# Reshaping a nanobody against a DUF3889 protein

The target was a DUF3889 domain-containing protein from Bacillota: MLHMFNDVITFPPMKQGRTLVKTYNTYPNAIKQVSASLAGIDYGFSEEQGMFFRSETEVSSTVLTPYQFQISVTFGFRSRQFDKPTDAHIKYNVIAEFR

The starting binder was a 116-residue nanobody: EVQLVESGGGLVQAGGSLRLFCAASGFTLSNYWVAWLRQAPGKRREWVALIVPDGDTDYADSVKDRFTISRDNAKNTVSLQMNSLKPEDTAIYFCARLRDGDDVLWGQGTQVTVSS

The site comprised target strand residues Val21 through Asn25, Leu64, Thr65, Gln68 and Gln70, plus loop residues Tyr27, Pro66 and Tyr67. The nanobody met it with its three binding loops, CDR1 to CDR3, and its framework residue Trp47.

All structures and binding changes here are computational predictions, not observations. Numbering is sequential along each chain rather than by an antibody scheme. Every mutation was made in the binder, on the parent sequence, meaning the best design so far.

## Mutant 1

In silico, Ala35 to Arg, Asp100 to Gly and Asp103 to Glu sharply lowered affinity relative to the parent sequence. In CDR3, Asp100 had hydrogen-bonded to the backbone of target Asn25, and Asp103 to target Gln70. Glycine cannot make a side-chain bond, and arginine may have crowded target Thr65, but no reliable pose emerged to check this.

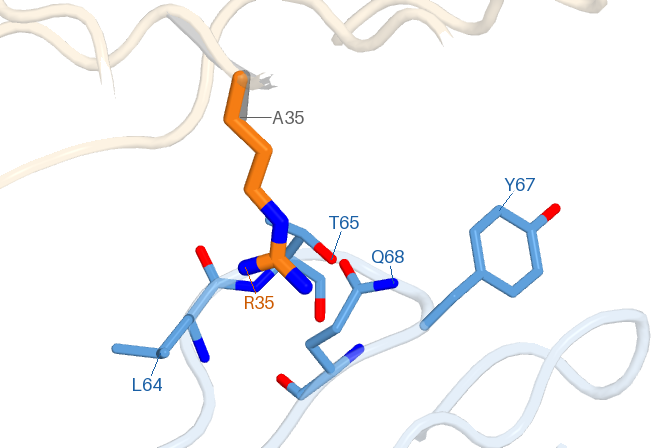
Ala35 to Arg on the parent's pose, with the old side chain gray, the new one orange, and target Leu64, Thr65, Tyr67 and Gln68 blue. Here and below, any dashes link polar atoms that lie close in one sampled model; a bond that most other predictions lack is treated as absent in the text.

## Mutant 2

With Leu50 to Phe, Asp56 to Glu and Asp103 to Ile, predicted affinity was far lower. CDR2's Leu50 had rested against target Tyr67, where a rigid ring may fit less well, and isoleucine could not supply Asp103's hydrogen bond. The new contacts were uncertain.

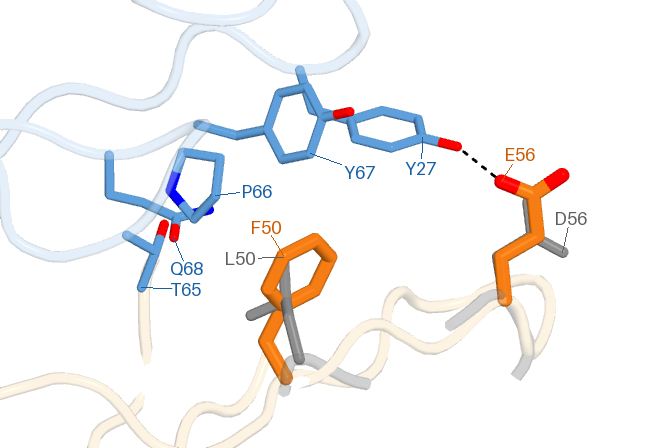
Leu50 to Phe and Asp56 to Glu, with target Tyr27, Pro66 and Tyr67.

## Mutant 3

Leu98 to Asn, Asp100 to Leu and Gly101 to Thr greatly reduced computed affinity. Leu98 had packed against target Gln68, while Gly101 bonded backbone to backbone with target Thr23. Branched threonine might distort that stretch of CDR3, though the mutant could not be placed with confidence.

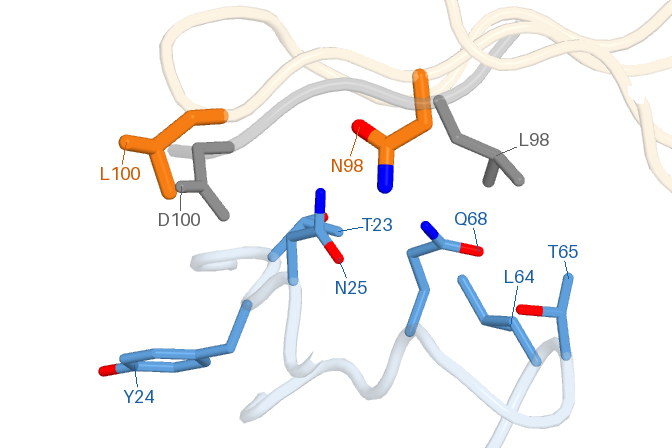
Asp100 to Leu and Leu98 to Asn on the parent's pose, with target Thr23, Asn25 and Gln68.

## Mutant 4

Leu50 to Lys, Arg99 to Ser and Asp103 to Tyr were predicted to leave the nanobody much less able to bind. Arg99 had only grazed target Thr23, but Leu50 and Asp103 had packed on target Tyr67 and Val21, respectively. Burying lysine's charge could be costly, although there was no dependable structure to consult.

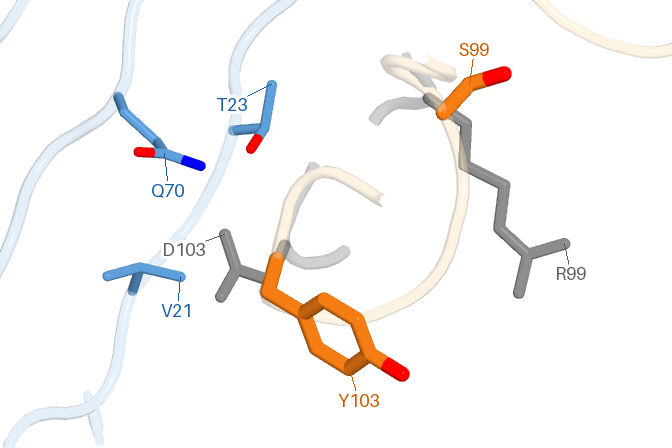
Asp103 to Tyr and Arg99 to Ser on the parent's pose, with target Val21, Thr23 and Gln70.

## Mutant 5

For Asp100 to Gly, Gly101 to Tyr and Val104 to Asp, the prediction was a large setback. The mutations removed the side chain bonded to target Asn25, added bulk beside target Thr23 and put a charge near the target's hydrophobic Leu64. With the pose unresolved, any could have mattered.

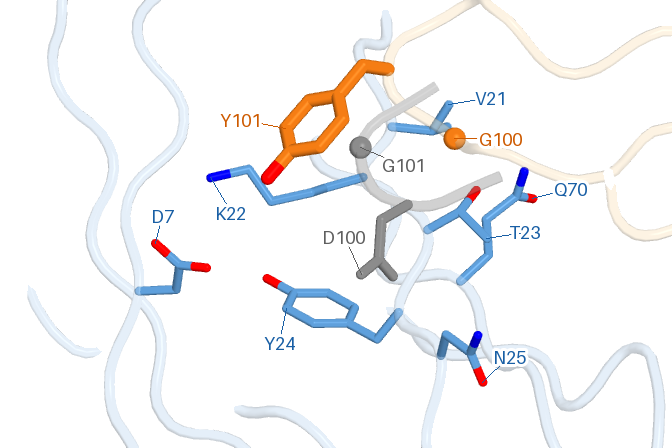
Gly101 to Tyr and Asp100 to Gly on the parent's pose, with target Lys22, Thr23 and Asn25.

## Mutant 6

With Asp56 to Trp, Asp58 to Phe and Val104 to Ser, modelled affinity declined steeply. CDR2's Asp58 had hydrogen-bonded to target Tyr67, which phenylalanine's side chain cannot do. Aromatic rings can stack on tyrosines, yet adding them here yielded no convincing complex.

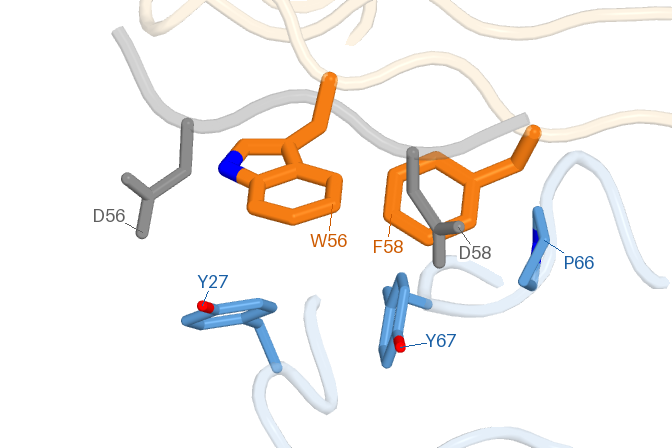
Asp58 to Phe and Asp56 to Trp, with target Tyr27, Pro66 and Tyr67.

## Mutant 7

The mutant carrying Leu50 to Ile, Arg99 to Ile and Val104 to Asp had much lower predicted affinity than the parent sequence. Isoleucine branches closer to the backbone than leucine, which may have disturbed position 50's fit against target Tyr67. Both CDR3 mutations also made that loop more negative. No trustworthy pose separated these possibilities.

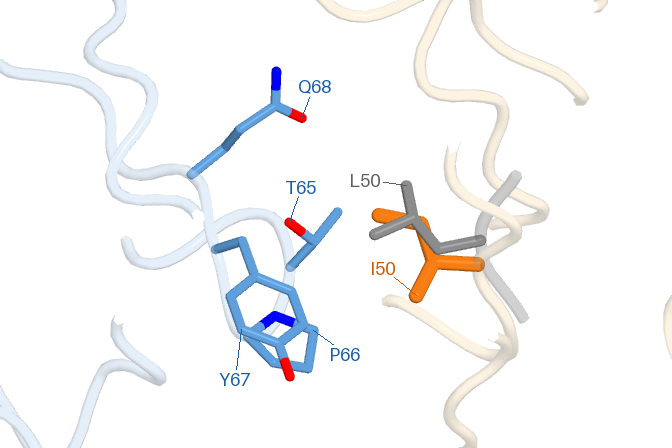
Leu50 to Ile, with target Thr65, Pro66, Tyr67 and Gln68.

## Mutant 8

Ala35 to Thr, Asp56 to Trp and Asp100 to Tyr cut expected affinity severely. Ala35 and Asp56 had merely brushed target Thr65 and Tyr27, while Asp100 reached the target's backbone. Every replacement was larger, so crowding was plausible, but the binding geometry remained unclear.

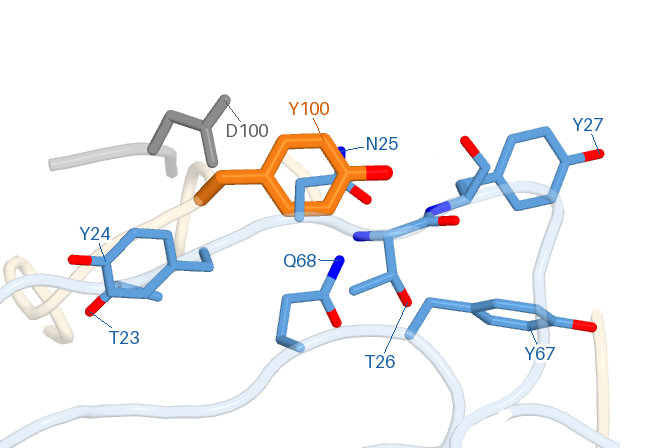
Asp100 to Tyr on the parent's pose, with target Thr23, Tyr24, Asn25 and Tyr27.

## Mutant 9

Asp58 to Leu, Leu98 to Trp and Asp100 to Tyr were computed to make a far weaker binder. The carboxylates bonded to target Tyr67 and Asn25 were gone, and a bulky indole replaced the leucine against target Gln68. No compensating contacts could be established.

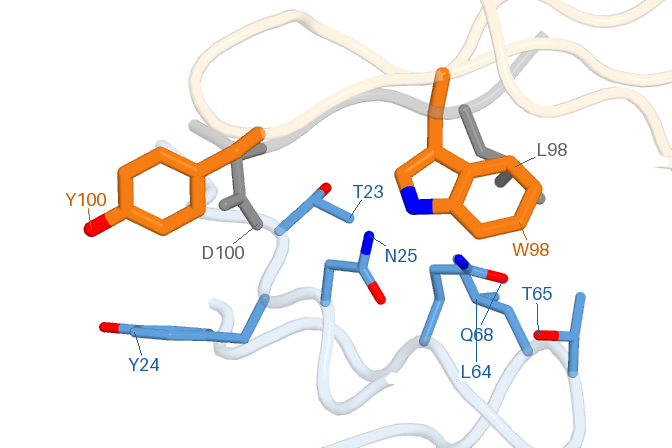
Leu98 to Trp and Asp100 to Tyr on the parent's pose, with target Asn25, Leu64 and Gln68.

## Mutant 10

For Trp33 to Tyr, Asp54 to Ser and Asp56 to Asn, the prediction was an improvement. CDR1's Trp33 had spread across target Asn25, Tyr27, Tyr67 and Gln68. The smaller tyrosine kept the packing on Asn25 and Tyr27 and added a hydrogen bond to Asn25.

In CDR2, Asn56 hydrogen-bonded to target Tyr27, and the unchanged Val52 now packed on that residue. Position 54 made no steady contact before or after. A closer fit around target Asn25 and Tyr27 may explain the gain, though no mutation was tested alone. All three entered the parent sequence.

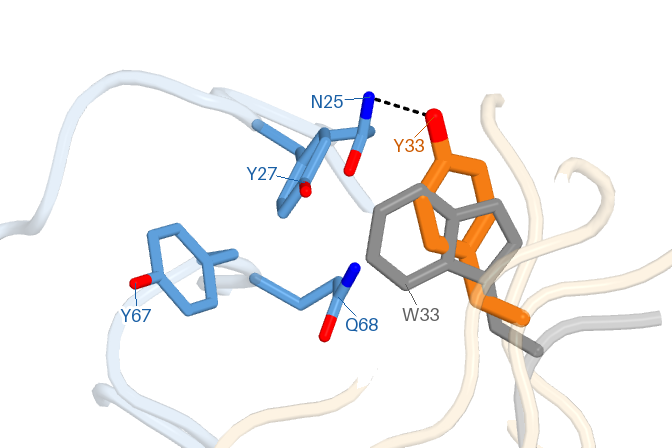
Trp33 to Tyr, with target Asn25, Tyr27, Tyr67 and Gln68.

## Mutant 11

In silico, Ala35 to Ser, Val52 to Ile and Asp100 to Ser dropped affinity far below that of the new parent sequence. Ser35 touched the target only lightly, Ile52 still packed on target Tyr27, and Ser100 kept the bond to target Asn25's backbone. However, binder Tyr33 and Asn56 lost their hydrogen bonds, perhaps outweighing extra packing by binder Trp47 and Leu50.

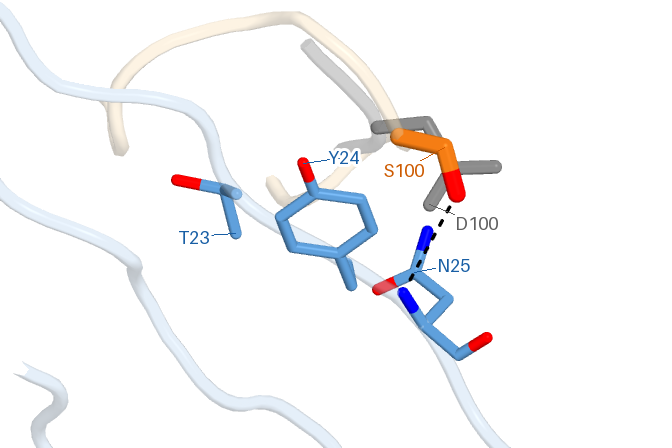
Asp100 to Ser, with target Thr23, Tyr24 and Asn25.

## Mutant 12

With Tyr33 to Glu, Val52 to Ser and Asn56 to Asp, predicted affinity was much lower. All three original residues had engaged target Tyr27. Trading an aromatic ring and a hydrophobic side chain for polar groups probably removed its packing partners, although no credible pose showed this.

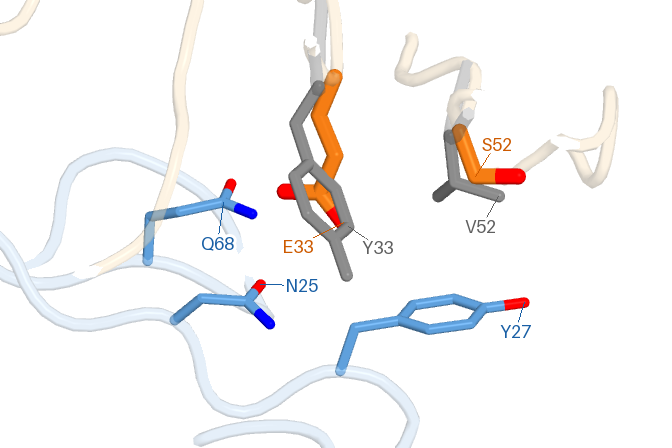
Tyr33 to Glu and Val52 to Ser on the parent's pose, with target Asn25, Tyr27 and Gln68.

## Mutant 13

Tyr33 to Met, Leu50 to Ser and Arg99 to His strongly reduced modelled affinity. Methionine has no hydroxyl to offer target Asn25, and serine presents little surface to target Tyr67. These remained chemical guesses, since the mutant's placement was uncertain.

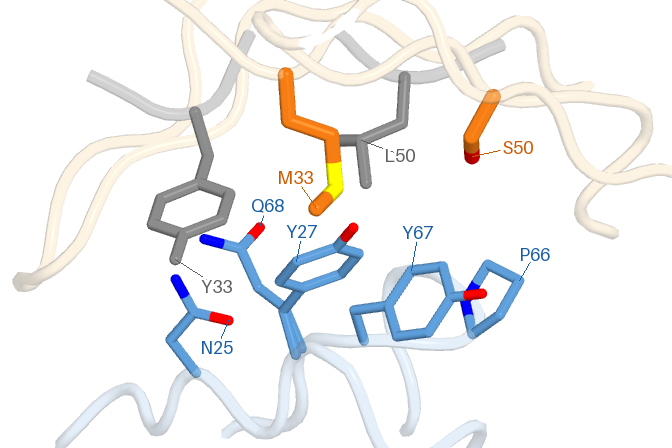
Tyr33 to Met and Leu50 to Ser, with target Asn25, Tyr27 and Tyr67.

## Mutant 14

Val52 to Ile, Asp58 to Pro and Val104 to Asp were predicted to leave the nanobody far less able to bind. Ile52 and Pro58 kept packing on target Tyr27 and Tyr67, but position 58 lost its hydrogen bond. Asp104 gained a bond to target Gln70, while binder Asp103 let go of target Gln70 and Val21, and binder Asp102 lost its bond to target Thr23. The new bond apparently came at its neighbors' expense.

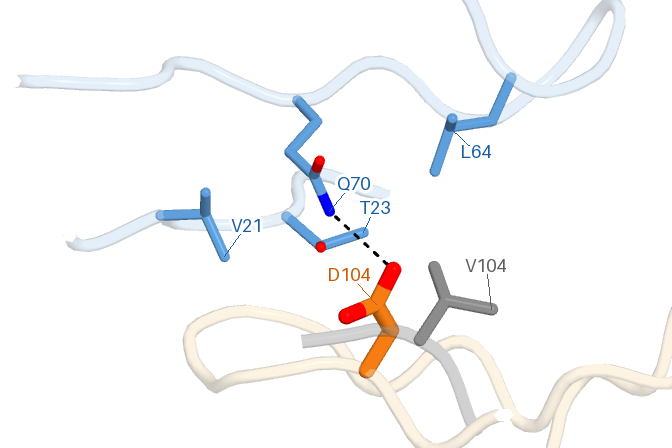
Val104 to Asp, with target Val21, Thr23, Leu64 and Gln70.

## Mutant 15

Leu50 to Thr, Val52 to Ile and Asp100 to Tyr amounted to a major computed setback. Threonine may be too short to cover target Tyr67, and tyrosine too long to reproduce aspartate's bond to target Asn25. The complex was too uncertain to tell.

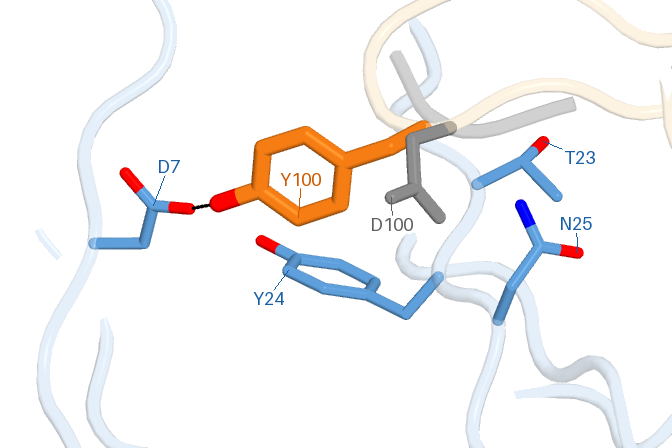
Asp100 to Tyr, with target Asp7, Thr23, Tyr24 and Asn25.

## Mutant 16

With Tyr33 to Trp, Pro53 to Arg and Arg99 to Gln, affinity declined sharply in silico. Tryptophan regained its broad packing but lacked the hydrogen bond to target Asn25, and binder Val52 came off target Tyr27. Arg53 and Gln99 made little or no contact, while binder Asp100 added packing on target Asn25. The result was consistent with a preference for tyrosine at 33, without isolating it.

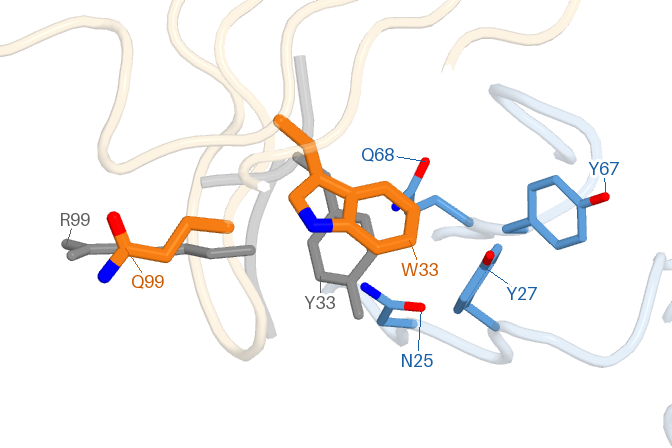
Tyr33 to Trp and Arg99 to Gln, with target Asn25, Tyr27, Tyr67 and Gln68.

## Mutant 17

The mutant with Gly101 to Asp, Asp102 to Glu and Val104 to Ile had far lower expected affinity. The binder's backbone bonds to target Thr23 survived, Asp101 packed against target Lys22, and Ile104 against target Leu64. Binder Asp103 lost its hold on target Val21 and Gln70, but this exchange of contacts did not clearly explain so large a drop.

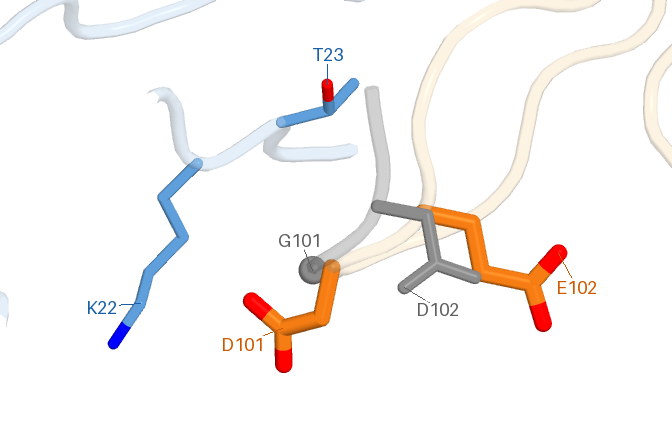
Gly101 to Asp and Asp102 to Glu, with target Lys22 and Thr23.

## Mutant 18

Tyr32 to Lys, Asp103 to Pro and Val104 to Pro enhanced predicted affinity. CDR1's position 32 had no lasting contact either way. Pro103 gave up the bond to target Gln70 and only skimmed target Val21 and Thr23, whereas Pro104 packed on target Leu64, which valine had hardly reached.

Binder Asp102 gained a backbone-to-backbone bond with target Thr23, and binder Asp100 added packing on target Asn25. Proline restricts backbone motion, so the pair may have held CDR3 in a shape suited to the target strand, though Lys32 could also have contributed. All three were carried forward.

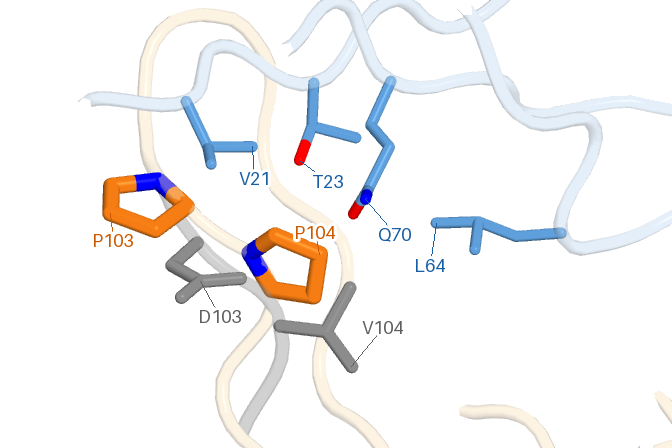
Val104 to Pro and Asp103 to Pro, with target Val21, Thr23, Leu64 and Gln70.

## Mutant 19

Asp58 to Asn, Leu98 to Trp and Asp100 to Ala were predicted to weaken binding greatly. Asparagine could in principle still bond to target Tyr67, but alanine has no polar group for target Asn25, and tryptophan may have crowded target Gln68. No reliable pose was found.

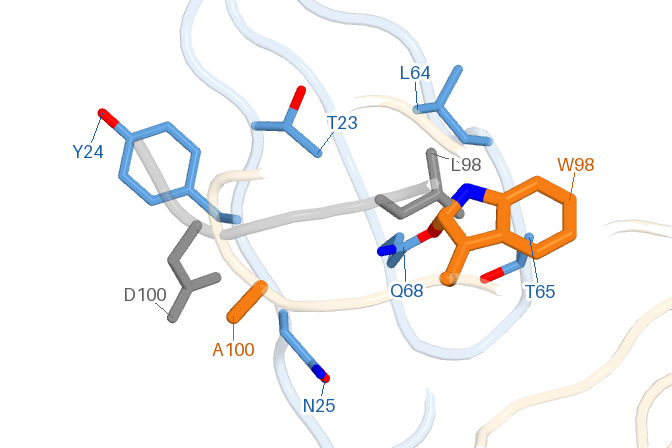
Leu98 to Trp and Asp100 to Ala, with target Asn25, Leu64 and Gln68.

## What the predictions favor

The best design was mutant 18, which also carried the mutations of mutant 10: EVQLVESGGGLVQAGGSLRLFCAASGFTLSNKYVAWLRQAPGKRREWVALIVPSGNTDYADSVKDRFTISRDNAKNTVSLQMNSLKPEDTAIYFCARLRDGDPPLWGQGTQVTVSS

It was predicted to bind far better than the starting nanobody, with moderate confidence in the modelled interface.

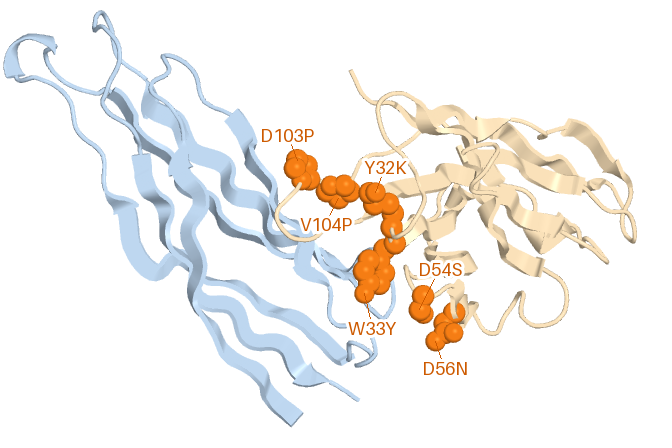
The final complex, with the target pale blue, the binder pale orange and side chains that differ from the start as orange spheres.

Because mutations came in groups, preferences at single positions are inferences. The predictions favor a CDR3 whose backbone pairs with target Thr23 through Gly101 and Asp102. On one side, the short, polar Asp100 bonds to target Asn25's backbone. On the other, prolines at 103 and 104 may steady the loop, with the latter providing nonpolar contact to target Leu64. A hydrogen bond to target Gln70 appears dispensable.

Around the target's tyrosines, they favor an aromatic that can hydrogen-bond at binder position 33, with Tyr33 serving both target Asn25 and Tyr27, and a polar partner, binder Asp58, for target Tyr67. Modest aliphatic side chains complete the fit: binder Val52, Leu50 and Leu98 against target Tyr27, Tyr67 and Gln68, respectively. Binder Trp47 covers target Thr65 and Pro66 but was never varied.

The predictions disfavor combinations that put bulky rings at binder positions 98, 100 or 101, polar residues at 50 or 104, or nonpolar ones at 58. They also warn against judging a mutation by its own new contact, since neighboring hydrogen bonds can be lost in the same step.